Designing a Binder for a Clostridiaceae DUF2716 Protein

The target is a DUF2716 domain-containing protein from Clostridiaceae; DUF stands for "domain of unknown function". The sequence here may be one domain of a longer protein. Every structure and every outcome below is computed, not measured, so take each statement about binding as a prediction from models.

Target sequence: MLISDNAEYNAIWNKVYDKLNFKPSCEYRGHSLGGTLPFEIASSYSIYAIENMNEGQIDQMDDLIRKCLICCTSDDRKWYALDWHHSAFVFSPYNIQEQQDTWVDGERYSGGGYNAFFPSFYPDGDYYFFIDEKFENGYLGHPWRQEVWVFGSVVQNEIKKICIELGWKPIK

The binder is a small protein of 81 residues, built mainly from three helices.

Starting binder sequence: SKKVLRYYRKGRAAVSNSKFMLDEAGSDDPEGVAEIKELIAELAEMAAGLINETEETVEDAFEDASDKAYEIFDKILEIAQ

Computed backbone of the complex, before any changes:
């Protein structure tokens, strides 16, 4: 479900900046602006390189990753799906619905008509974050490094089981 | 088409990141900032158009948007000094 309330949207992103110490950056041609590290996560986490995925692997990852999130999710716990600069959603891994809406109202940074898309587990544009509502488990996409960062012991273990099938390489 | 949507998302991200980078630069050169804002508006039109491409054409169209994004980034670095 799309989060249209600005106070709720900002409260969630404030938790991202505060609890994950998110330090966004953009890199072009060896130059970067913004932060130099994307996250300073205090809990245990894993990092995977995803740069060598093929189209078949990308096509199947939505179902495989959804199942991993289900394994660490109680029936009534919700997750946030966050697109940095753009839209935020509340969802359950048991009932993920991808919504493609065209907004004629401005985005937070573009001002004007835009589409509110459910973020992809493949980080193909911006930082895409999937974080449970208690901020205990997370699946964080880094578009410029082509990495996935995972925290939460159950989701880390489930991701480890499928990373080879997806063509991922463990970094940490 | 999933391929077209992927490139459309990349284009939309390029616009948002260009705006982010311009804000982070914090330049007091108003003429330079205005020029960059015009280039970002051009990039936004290119990015919006990507949704209308085909699987066969979208990558070439995105390369044009990518070239514009690099031009914007180079100009931001010039005024951030």
């Amino acid at each position: 479900m799309l989060i249209s309330d600005n106070a709720e949207y900002n409260a969630i992103w404030n938790k991202v900046y505060d609890k994950l110490n998110f330090k966004p950056s953009c890199e072009y041609r060896g130059h970067s602006l913004g932060g130099t590290l994307p996250f300073e996560i205090a809990s245990s986490y894993s990092i995977y390189a995803i740069e060598n995925m093929n189209e078949g692997q990308i096509d199947q990852m939505d179902d495989l990753i959804r199942k991993c999130l289900i394994c660490c999710t109680s029936d009534d716990r919700k997750w946030y799906a966050l697109d940095w600069h753009h839209s935020a959603f509340v969802f359950s891994p048991y009932n993920i619905q991808e919504q493609q809406d065209t907004w004629v109202d401005g985005e937070r940074y573009s001002g004007g008509g835009y589409n509110a898309f459910f973020p992809s587990f493949y980080p193909d544009g911006d930082y895409y974050f999937f974080i449970d509502e208690k901020f205990e488990n997370g699946y964080l996409g880094h578009p410029w490094r082509q990495e996935v960062w995972v925290f939460g012991s159950v989701v880390q273990n489930e991701i480890k089981k499928i990373c080879i099938e997806l063509g991922w390489k463990p970094i940490k | 088409s999933k391929k077209v949507l992927r490139y459309y998302r990349k284009g939309r991200a390029a616009v948002s990141n260009s705006k982010f980078m311009l804000d982070e630069a914090g330049s007091d050169d108003p003429e330079g900032v205005a020029e960059i804002k015009e280039l970002i508006a051009e990039l936004a039109e290119m990015a919006a158009g990507l949704i209308n491409e085909t699987e066969e054409t979208v990558e070439d169209a995105f390369e044009d948007a990518s070239d514009k994004a690099y031009e914007i980034f180079d100009k931001i670095l010039e005024i951030a000094q």

Now look at the site. On the target, strand residues such as C26, Y28, H31, L33 and H86 lie beside loops carrying W84, Y109, N115, F117, D124 and D126. So the surface mixes aromatic and greasy patches with acidic spots. The binder's helix 1 covers most of it: in the starting model L5 and Y8 meet F117, R6 and R9 meet D124, F20 and M21 reach C26, and R12 pairs with D83. Helix 3 adds Y70, F73, D74 and L77 around Y28, R29 and H31. In each trial, edits are made to the best design so far, which I call the parent.

Hypothetically, would A80E, in the loop after helix 3, make this binder worse at binding the target or better?

Result: Better, by prediction, and the edited design becomes the parent. A80 has no steady target contact, and E80 only grazes the target's L33. Elsewhere, the binder's K10 now touches D124. These contacts are too thin to explain the gain.

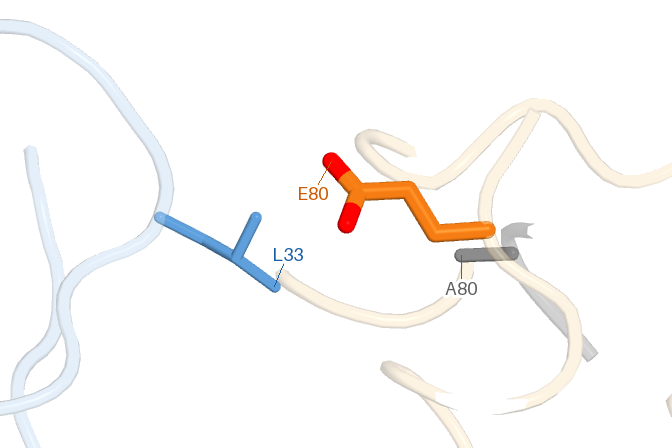
A80E beside the target's L33, with the old side chain in gray, the new one in orange and the target in blue. Dashes in these pictures mark polar contacts in a single prediction; the discussion ignores those that don't recur across predictions.

Is the interaction with the target likely to be reinforced by A48P, in helix 2?

Result: Yes, likely reinforced, and P48 is carried forward. Neither alanine nor proline has a steady target contact here. In the new model E80 rests on L33, while F20 lets go of H85. One contact gained and one lost do not account for the improvement.

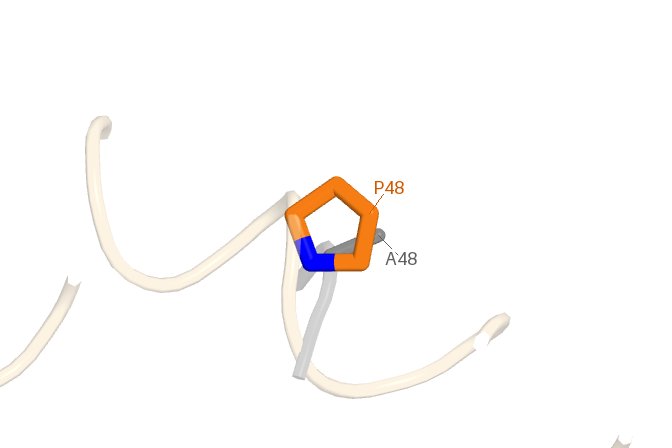
A48P in helix 2, where no target residue is close enough to be drawn.

Before I put F20N + E24I + A69L on the order sheet, tell me: do they hurt binding to the target? The first two sit in helix 1, the third in helix 3.

Result: Yes, predicted binding suffers badly, and the parent stays. F20 lies against P24, S25, C26 and W84; N20 keeps only W84, along with its backbone hydrogen bond to Y109. I24 trades G34 for L33, and L69 grazes Y28 just as A69 did. Replacing a large aromatic ring with a small polar group may be part of the trouble, but three edits came together and this trial cannot divide the blame.

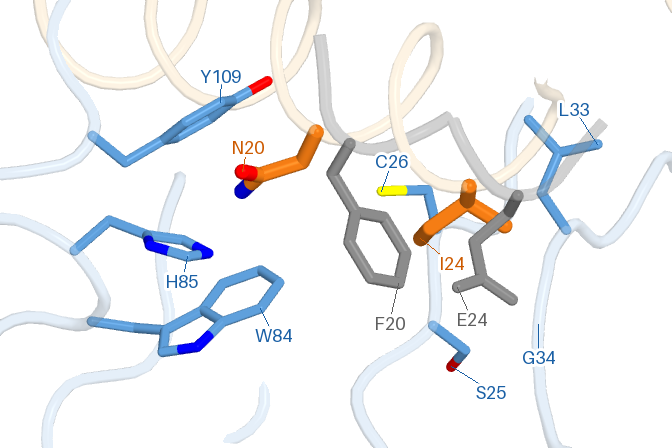
F20N and E24I near the target's S25, C26, L33, G34, W84, H85 and Y109.

Predict the consequence of R12I + A13S + Y70N for target engagement. Two edits are in helix 1 and one is in helix 3.

Result: Probably stronger engagement, and all three are carried forward. R12 gives up its salt bridge with D83 and its hydrogen bond to the backbone of N115, yet I12 still lies on H86 and Y114 and adds Y109. S13 gains a hydrogen bond to D126. N70 hydrogen-bonds to Y28 and R29 but no longer packs against R29. Elsewhere, K10 pairs with D124 and V15 meets Y109, while K19 leaves Y109 and E80 leaves L33. The new polar contacts may help, though the credit belongs to the set.

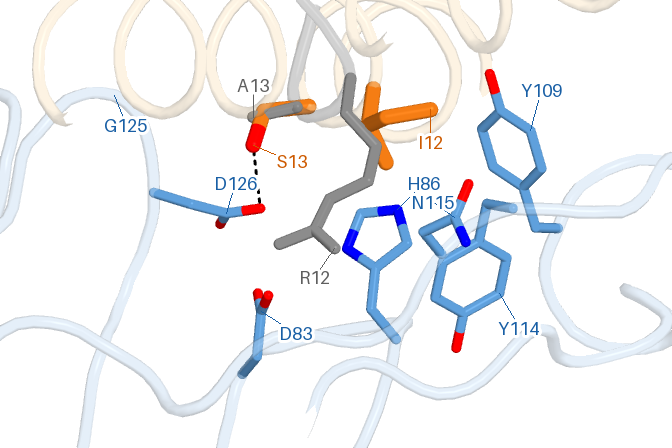
R12I and A13S near the target's D83, H86, Y109, Y114, N115, G125 and D126.

Hypothetically, would K10L, in helix 1, make this binder worse at binding the target or better?

Result: Better, by prediction, and L10 joins the parent. K10 has a salt bridge with D124; L10 keeps contact with that residue but loses the charge pairing. R6 also loses a salt bridge with the target's E55, while P48 now touches Y109. Losing two charge pairs would not suggest a gain, so the contacts leave this one largely unexplained.

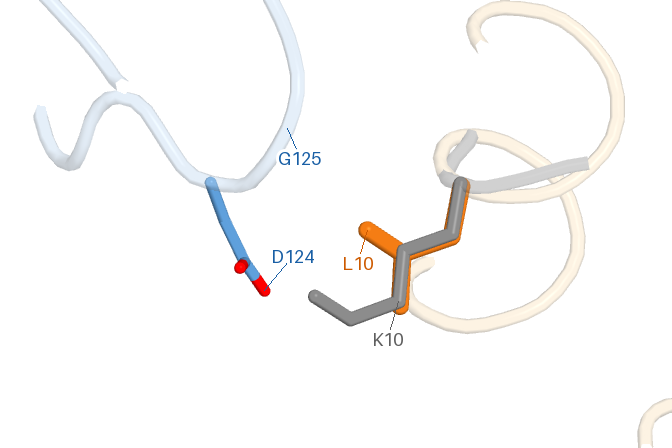
K10L near the target's D124 and G125.

Is the interaction with the target likely to be reinforced by R9K + S16N + E45M? The first two are in helix 1, the last in helix 2.

Result: No, likely undermined, and by a large margin; the parent stays. R9 hydrogen-bonds to the backbone of F118, whereas K9 lies against F117 instead. N16 keeps the contact with H85, and position 45 has no steady target contact either way. Further off, L10 leaves D124, N17 loses its hydrogen bond to the backbone of G125, and E24 leaves L33. The lost hydrogen bonds may matter, but no single edit can be blamed.

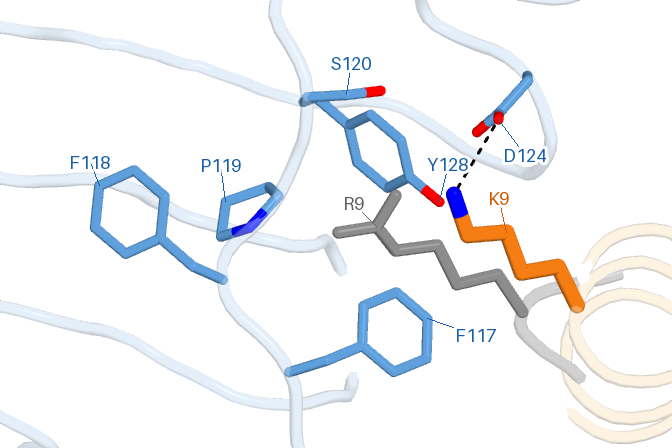
R9K near the target's F117, F118, P119, S120, D124 and Y128.

Before I put M21K on the order sheet, tell me: does it hurt binding to the target? This residue is in helix 1.

Result: Yes, predicted binding suffers badly, and the parent stays. M21 sits among C26, Y28 and L33; K21 holds only C26. R9 does gain a salt bridge with D124, but L10 loses its contact there and N17 its hydrogen bond to G125. A likely reason is that a charged side chain is a poor match for this largely greasy pocket.

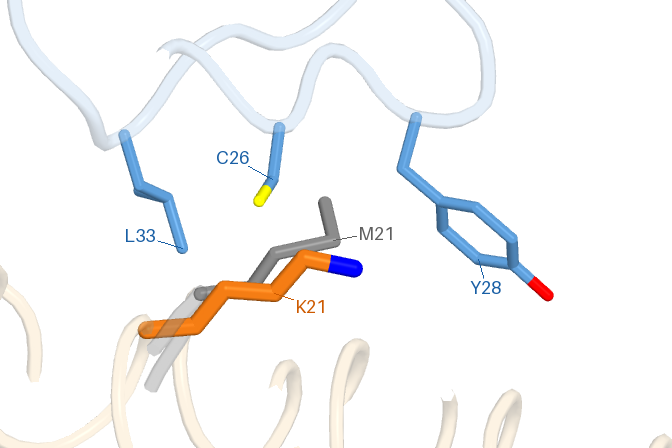
M21K near the target's C26, Y28 and L33.

Predict the consequence of N17Y, also in helix 1, for target engagement.

Result: Probably much weaker engagement, so N17 stays. This one is instructive, because the contact list grows. N17 touches C26 and W144 and hydrogen-bonds to the backbone of G125. Y17 touches both of those residues plus W84, D126 and Y127, with hydrogen bonds to D126 and the backbone of Y127, but it gives up the G125 bond. Perhaps tyrosine is simply too bulky here; the contacts alone do not settle it.

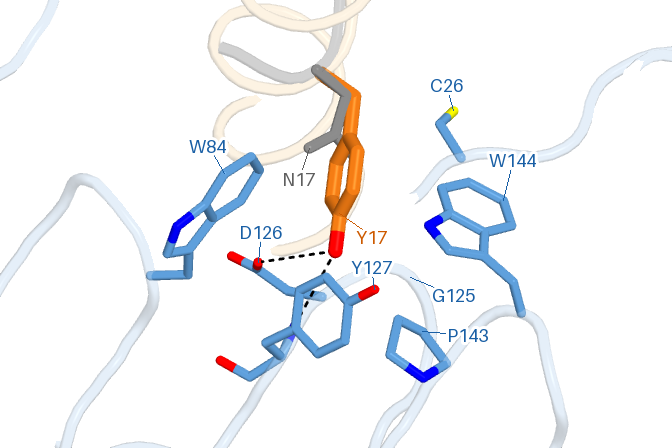
N17Y near the target's C26, W84, G125, D126, Y127, P143 and W144.

Hypothetically, would F73V, in helix 3, make this binder worse at binding the target or better?

Result: Worse, by prediction, and the parent stays. Both F73 and V73 rest on Y28, but valine is smaller and has no ring, so it probably covers that tyrosine less well. Around it, N70 swaps Y28 for R29, E24 leaves L33 and P48 leaves Y109.

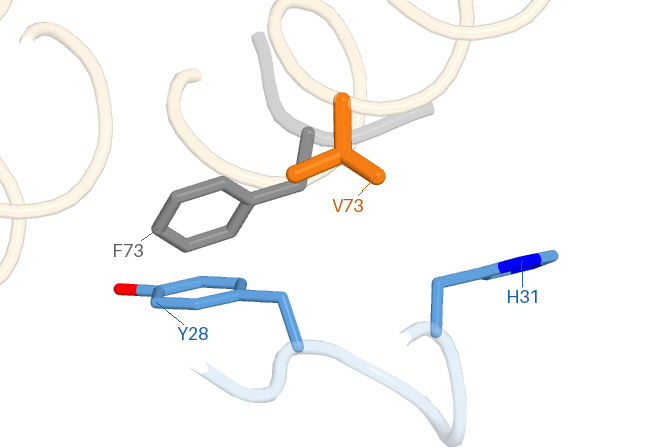
F73V near the target's Y28 and H31.

Is the interaction with the target likely to be reinforced by F20L, in helix 1?

Result: No, likely undermined, and severely; the parent stays. F20 lies against P24, S25, C26, G34 and W84. With L20 the model no longer places the binder reliably, so there are no new contacts to compare. Leucine is greasy too, which suggests that the aromatic ring itself matters here.

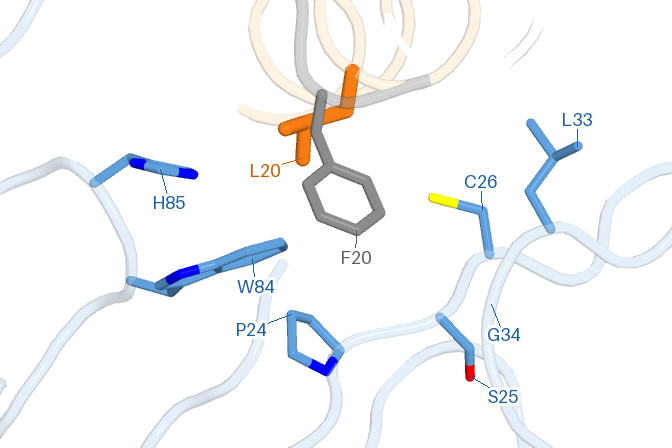
F20L near the target's P24, S25, C26, L33, G34, W84 and H85.

Before I put E24Q on the order sheet, tell me: does it hurt binding to the target? Position 24 is near the end of helix 1.

Result: No, it's essentially neutral by prediction, and the parent stays. Q24 touches L33 and G34 just as E24 does, and E80 picks up H31. The two side chains are close in size, so the negative charge is probably not what counts here.

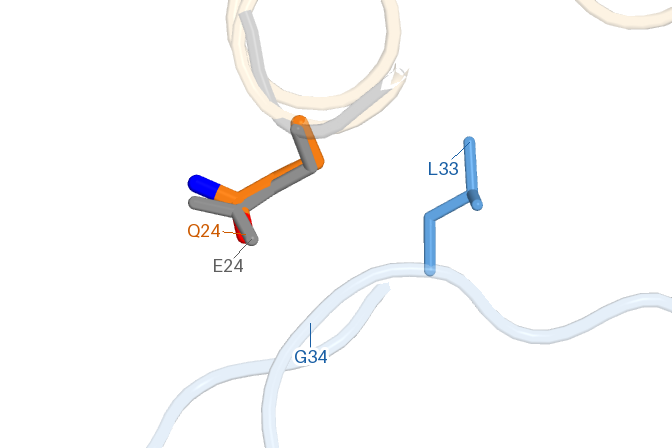
E24Q near the target's L33 and G34.

Predict the consequence of L5M, near the start of helix 1, for target engagement.

Result: Probably no change in engagement, and the parent stays. Leucine and methionine both lie on F117, and both are greasy, which likely explains the tie. Nearby contacts reshuffle: R9 trades its hydrogen bond to the backbone of F118 for contact with F117, I12 swaps Y109 for Y114, and P48 leaves Y109.

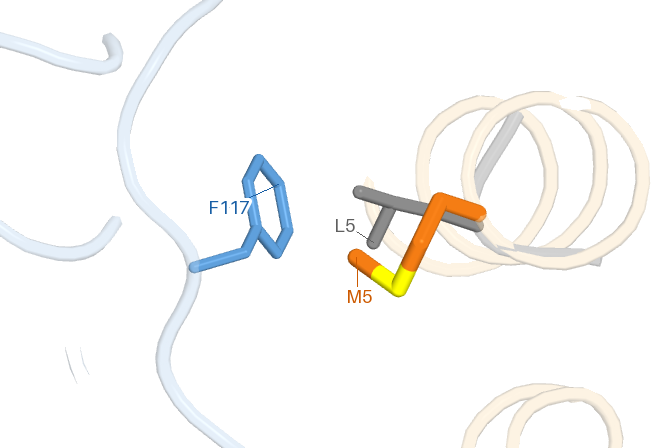
L5M near the target's F117.

Hypothetically, would M21D, in helix 1, make this binder worse at binding the target or better?

Result: Worse, by prediction, and by a wide margin; the parent stays. M21 has C26, Y28 and L33 around it, and with D21 the modelled complex is no longer dependable. As with lysine here, a charge probably sits badly among these neighbors.

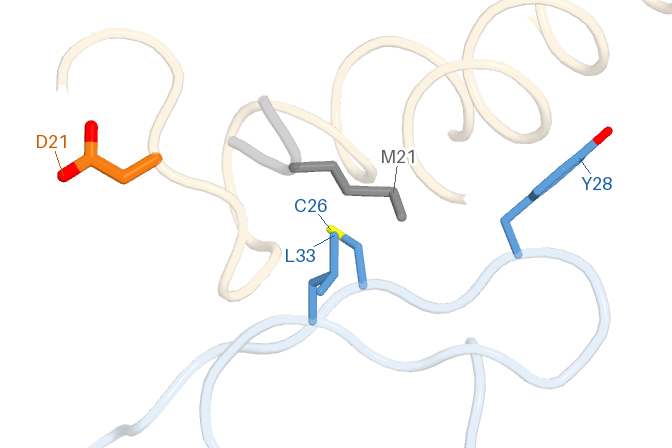
M21D laid onto the earlier design's pose, near the target's C26, Y28 and L33.

Is the interaction with the target likely to be reinforced by R6P, in helix 1?

Result: No, likely undermined, and heavily; the parent stays. R6 forms a salt bridge with D124. Proline has no charge to offer that acid, which may be part of the loss, and the model gives no trustworthy placement from which to read more.

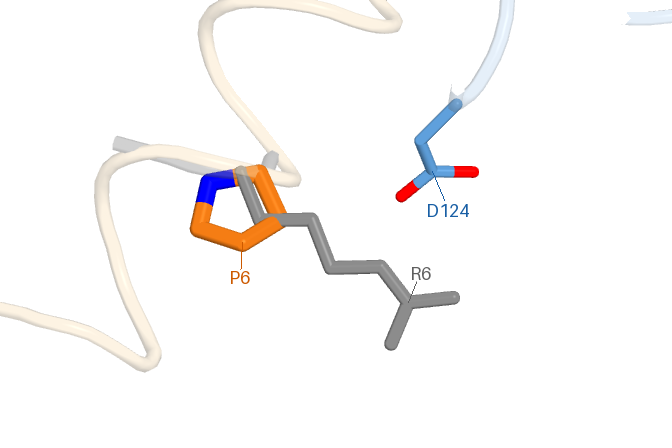
R6P laid onto the earlier design's pose, near the target's D124.

Before I put L10R + S13Y + I76V on the order sheet, tell me: do they hurt binding to the target? Two are in helix 1 and the third is in helix 3.

Result: Yes, predicted binding suffers badly, and the parent stays. L10 touches D124, S13 touches and hydrogen-bonds to D126, and I76 only grazes L33. The edited binder has no reliable pose. Tyrosine is far larger than serine and may crowd its spot, but the three edits are not separated.

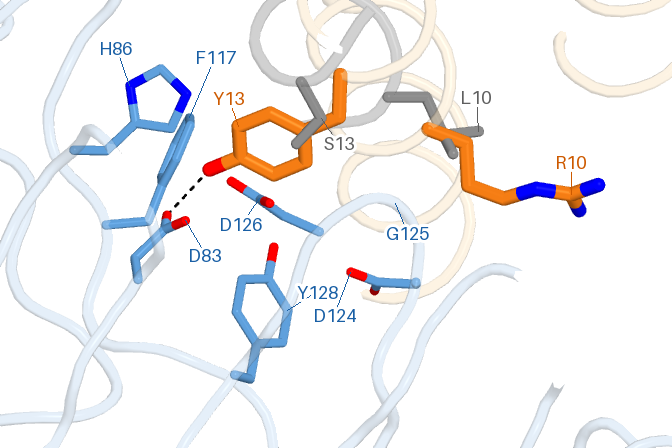
S13Y and L10R near the target's D83, H86, F117, D124, G125, D126 and Y128.

Predict the consequence of P48A, in helix 2, for target engagement.

Result: Probably weaker engagement, so P48 stays. In the current parent P48 rests on W103 and Y109, and A48 has no steady target contact. I12 and V15 also leave Y109, and E24 leaves L33. Alanine is smaller, so it probably leaves those aromatic residues less covered.

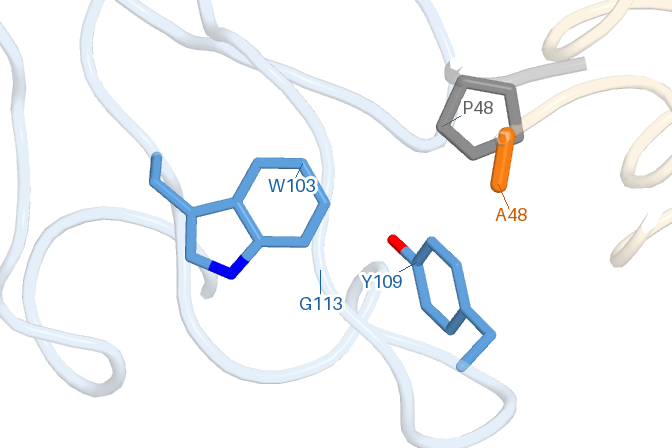
P48A near the target's W103, Y109 and G113.

Hypothetically, would A44D, in helix 2, make this binder worse at binding the target or better?

Result: Neither better nor worse, by prediction, and the parent stays. A44 only skims Y109, S110 and G111, and D44 only skims G111. I12 and P48 leave Y109, yet the prediction hardly moves. Position 44 probably sits too far out to matter much.

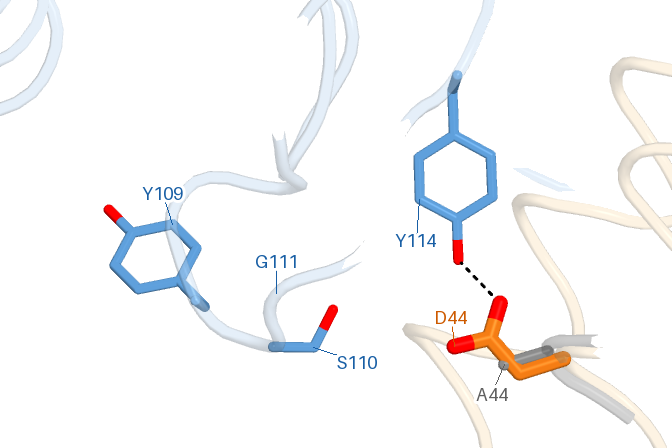
A44D near the target's Y109, S110, G111 and Y114.

Is the interaction with the target likely to be reinforced by F20I, in helix 1?

Result: No, likely undermined, and severely; the parent stays. F20 covers P24, S25, C26, G34 and W84, and I20 leaves the model without a dependable pose. Isoleucine is greasy but has no ring, so once more the aromatic ring seems to be what is missed.

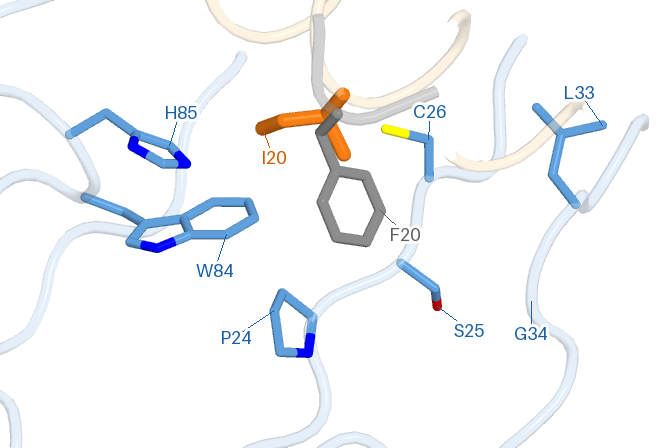
F20I near the target's P24, S25, C26, L33, G34, W84 and H85.

The best design is therefore the parent carrying A80E, A48P, R12I, A13S, Y70N and K10L. It is predicted to bind far better than the starting binder.

Final binder sequence: SKKVLRYYRLGISAVSNSKFMLDEAGSDDPEGVAEIKELIAELAEMAPGLINETEETVEDAFEDASDKANEIFDKILEIEQ

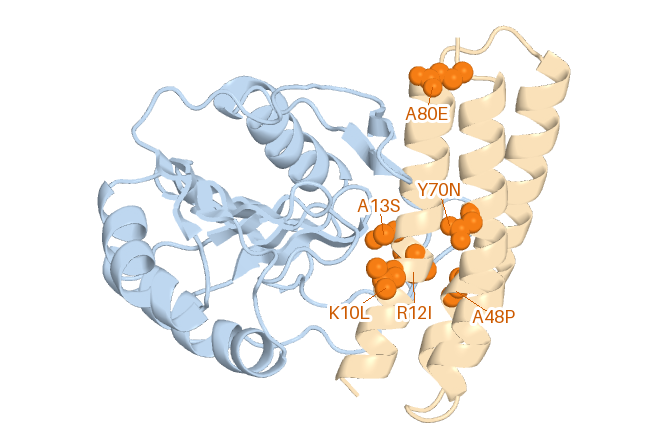
The whole final complex, with the target in pale blue, the binder in pale orange and the changed side chains as orange spheres.

What does this target want from a binder? The predictions favor a helix 1 that carries most of the interface. At position 20 they favor phenylalanine against P24, C26 and W84; leucine and isoleucine each fail there alone. At 21 they favor an uncharged, greasy methionine beside C26, Y28 and L33, and disfavor either charge. At 17 they favor asparagine over bulky tyrosine, even though tyrosine makes more contacts. At 5, leucine and methionine serve equally well against F117.

Near the acids, the predictions favor keeping R6 to pair with D124, and certainly not proline there. R9 and a small S13 look worth keeping, but their replacements were tried only in company. Leucine beats lysine at 10 for reasons the contacts do not show.

On the other helices, they favor phenylalanine over valine at 73, against Y28, and proline over alanine at 48, near W103 and Y109. I12 and N70 arrived together with S13, so their separate worth is open. Positions 24 and 44 tolerate the single changes tried, and E80 helps without a clear reason. Above all, avoid charge in the greasy pocket, avoid losing the ring at 20, and do not take a longer contact list as proof of better binding.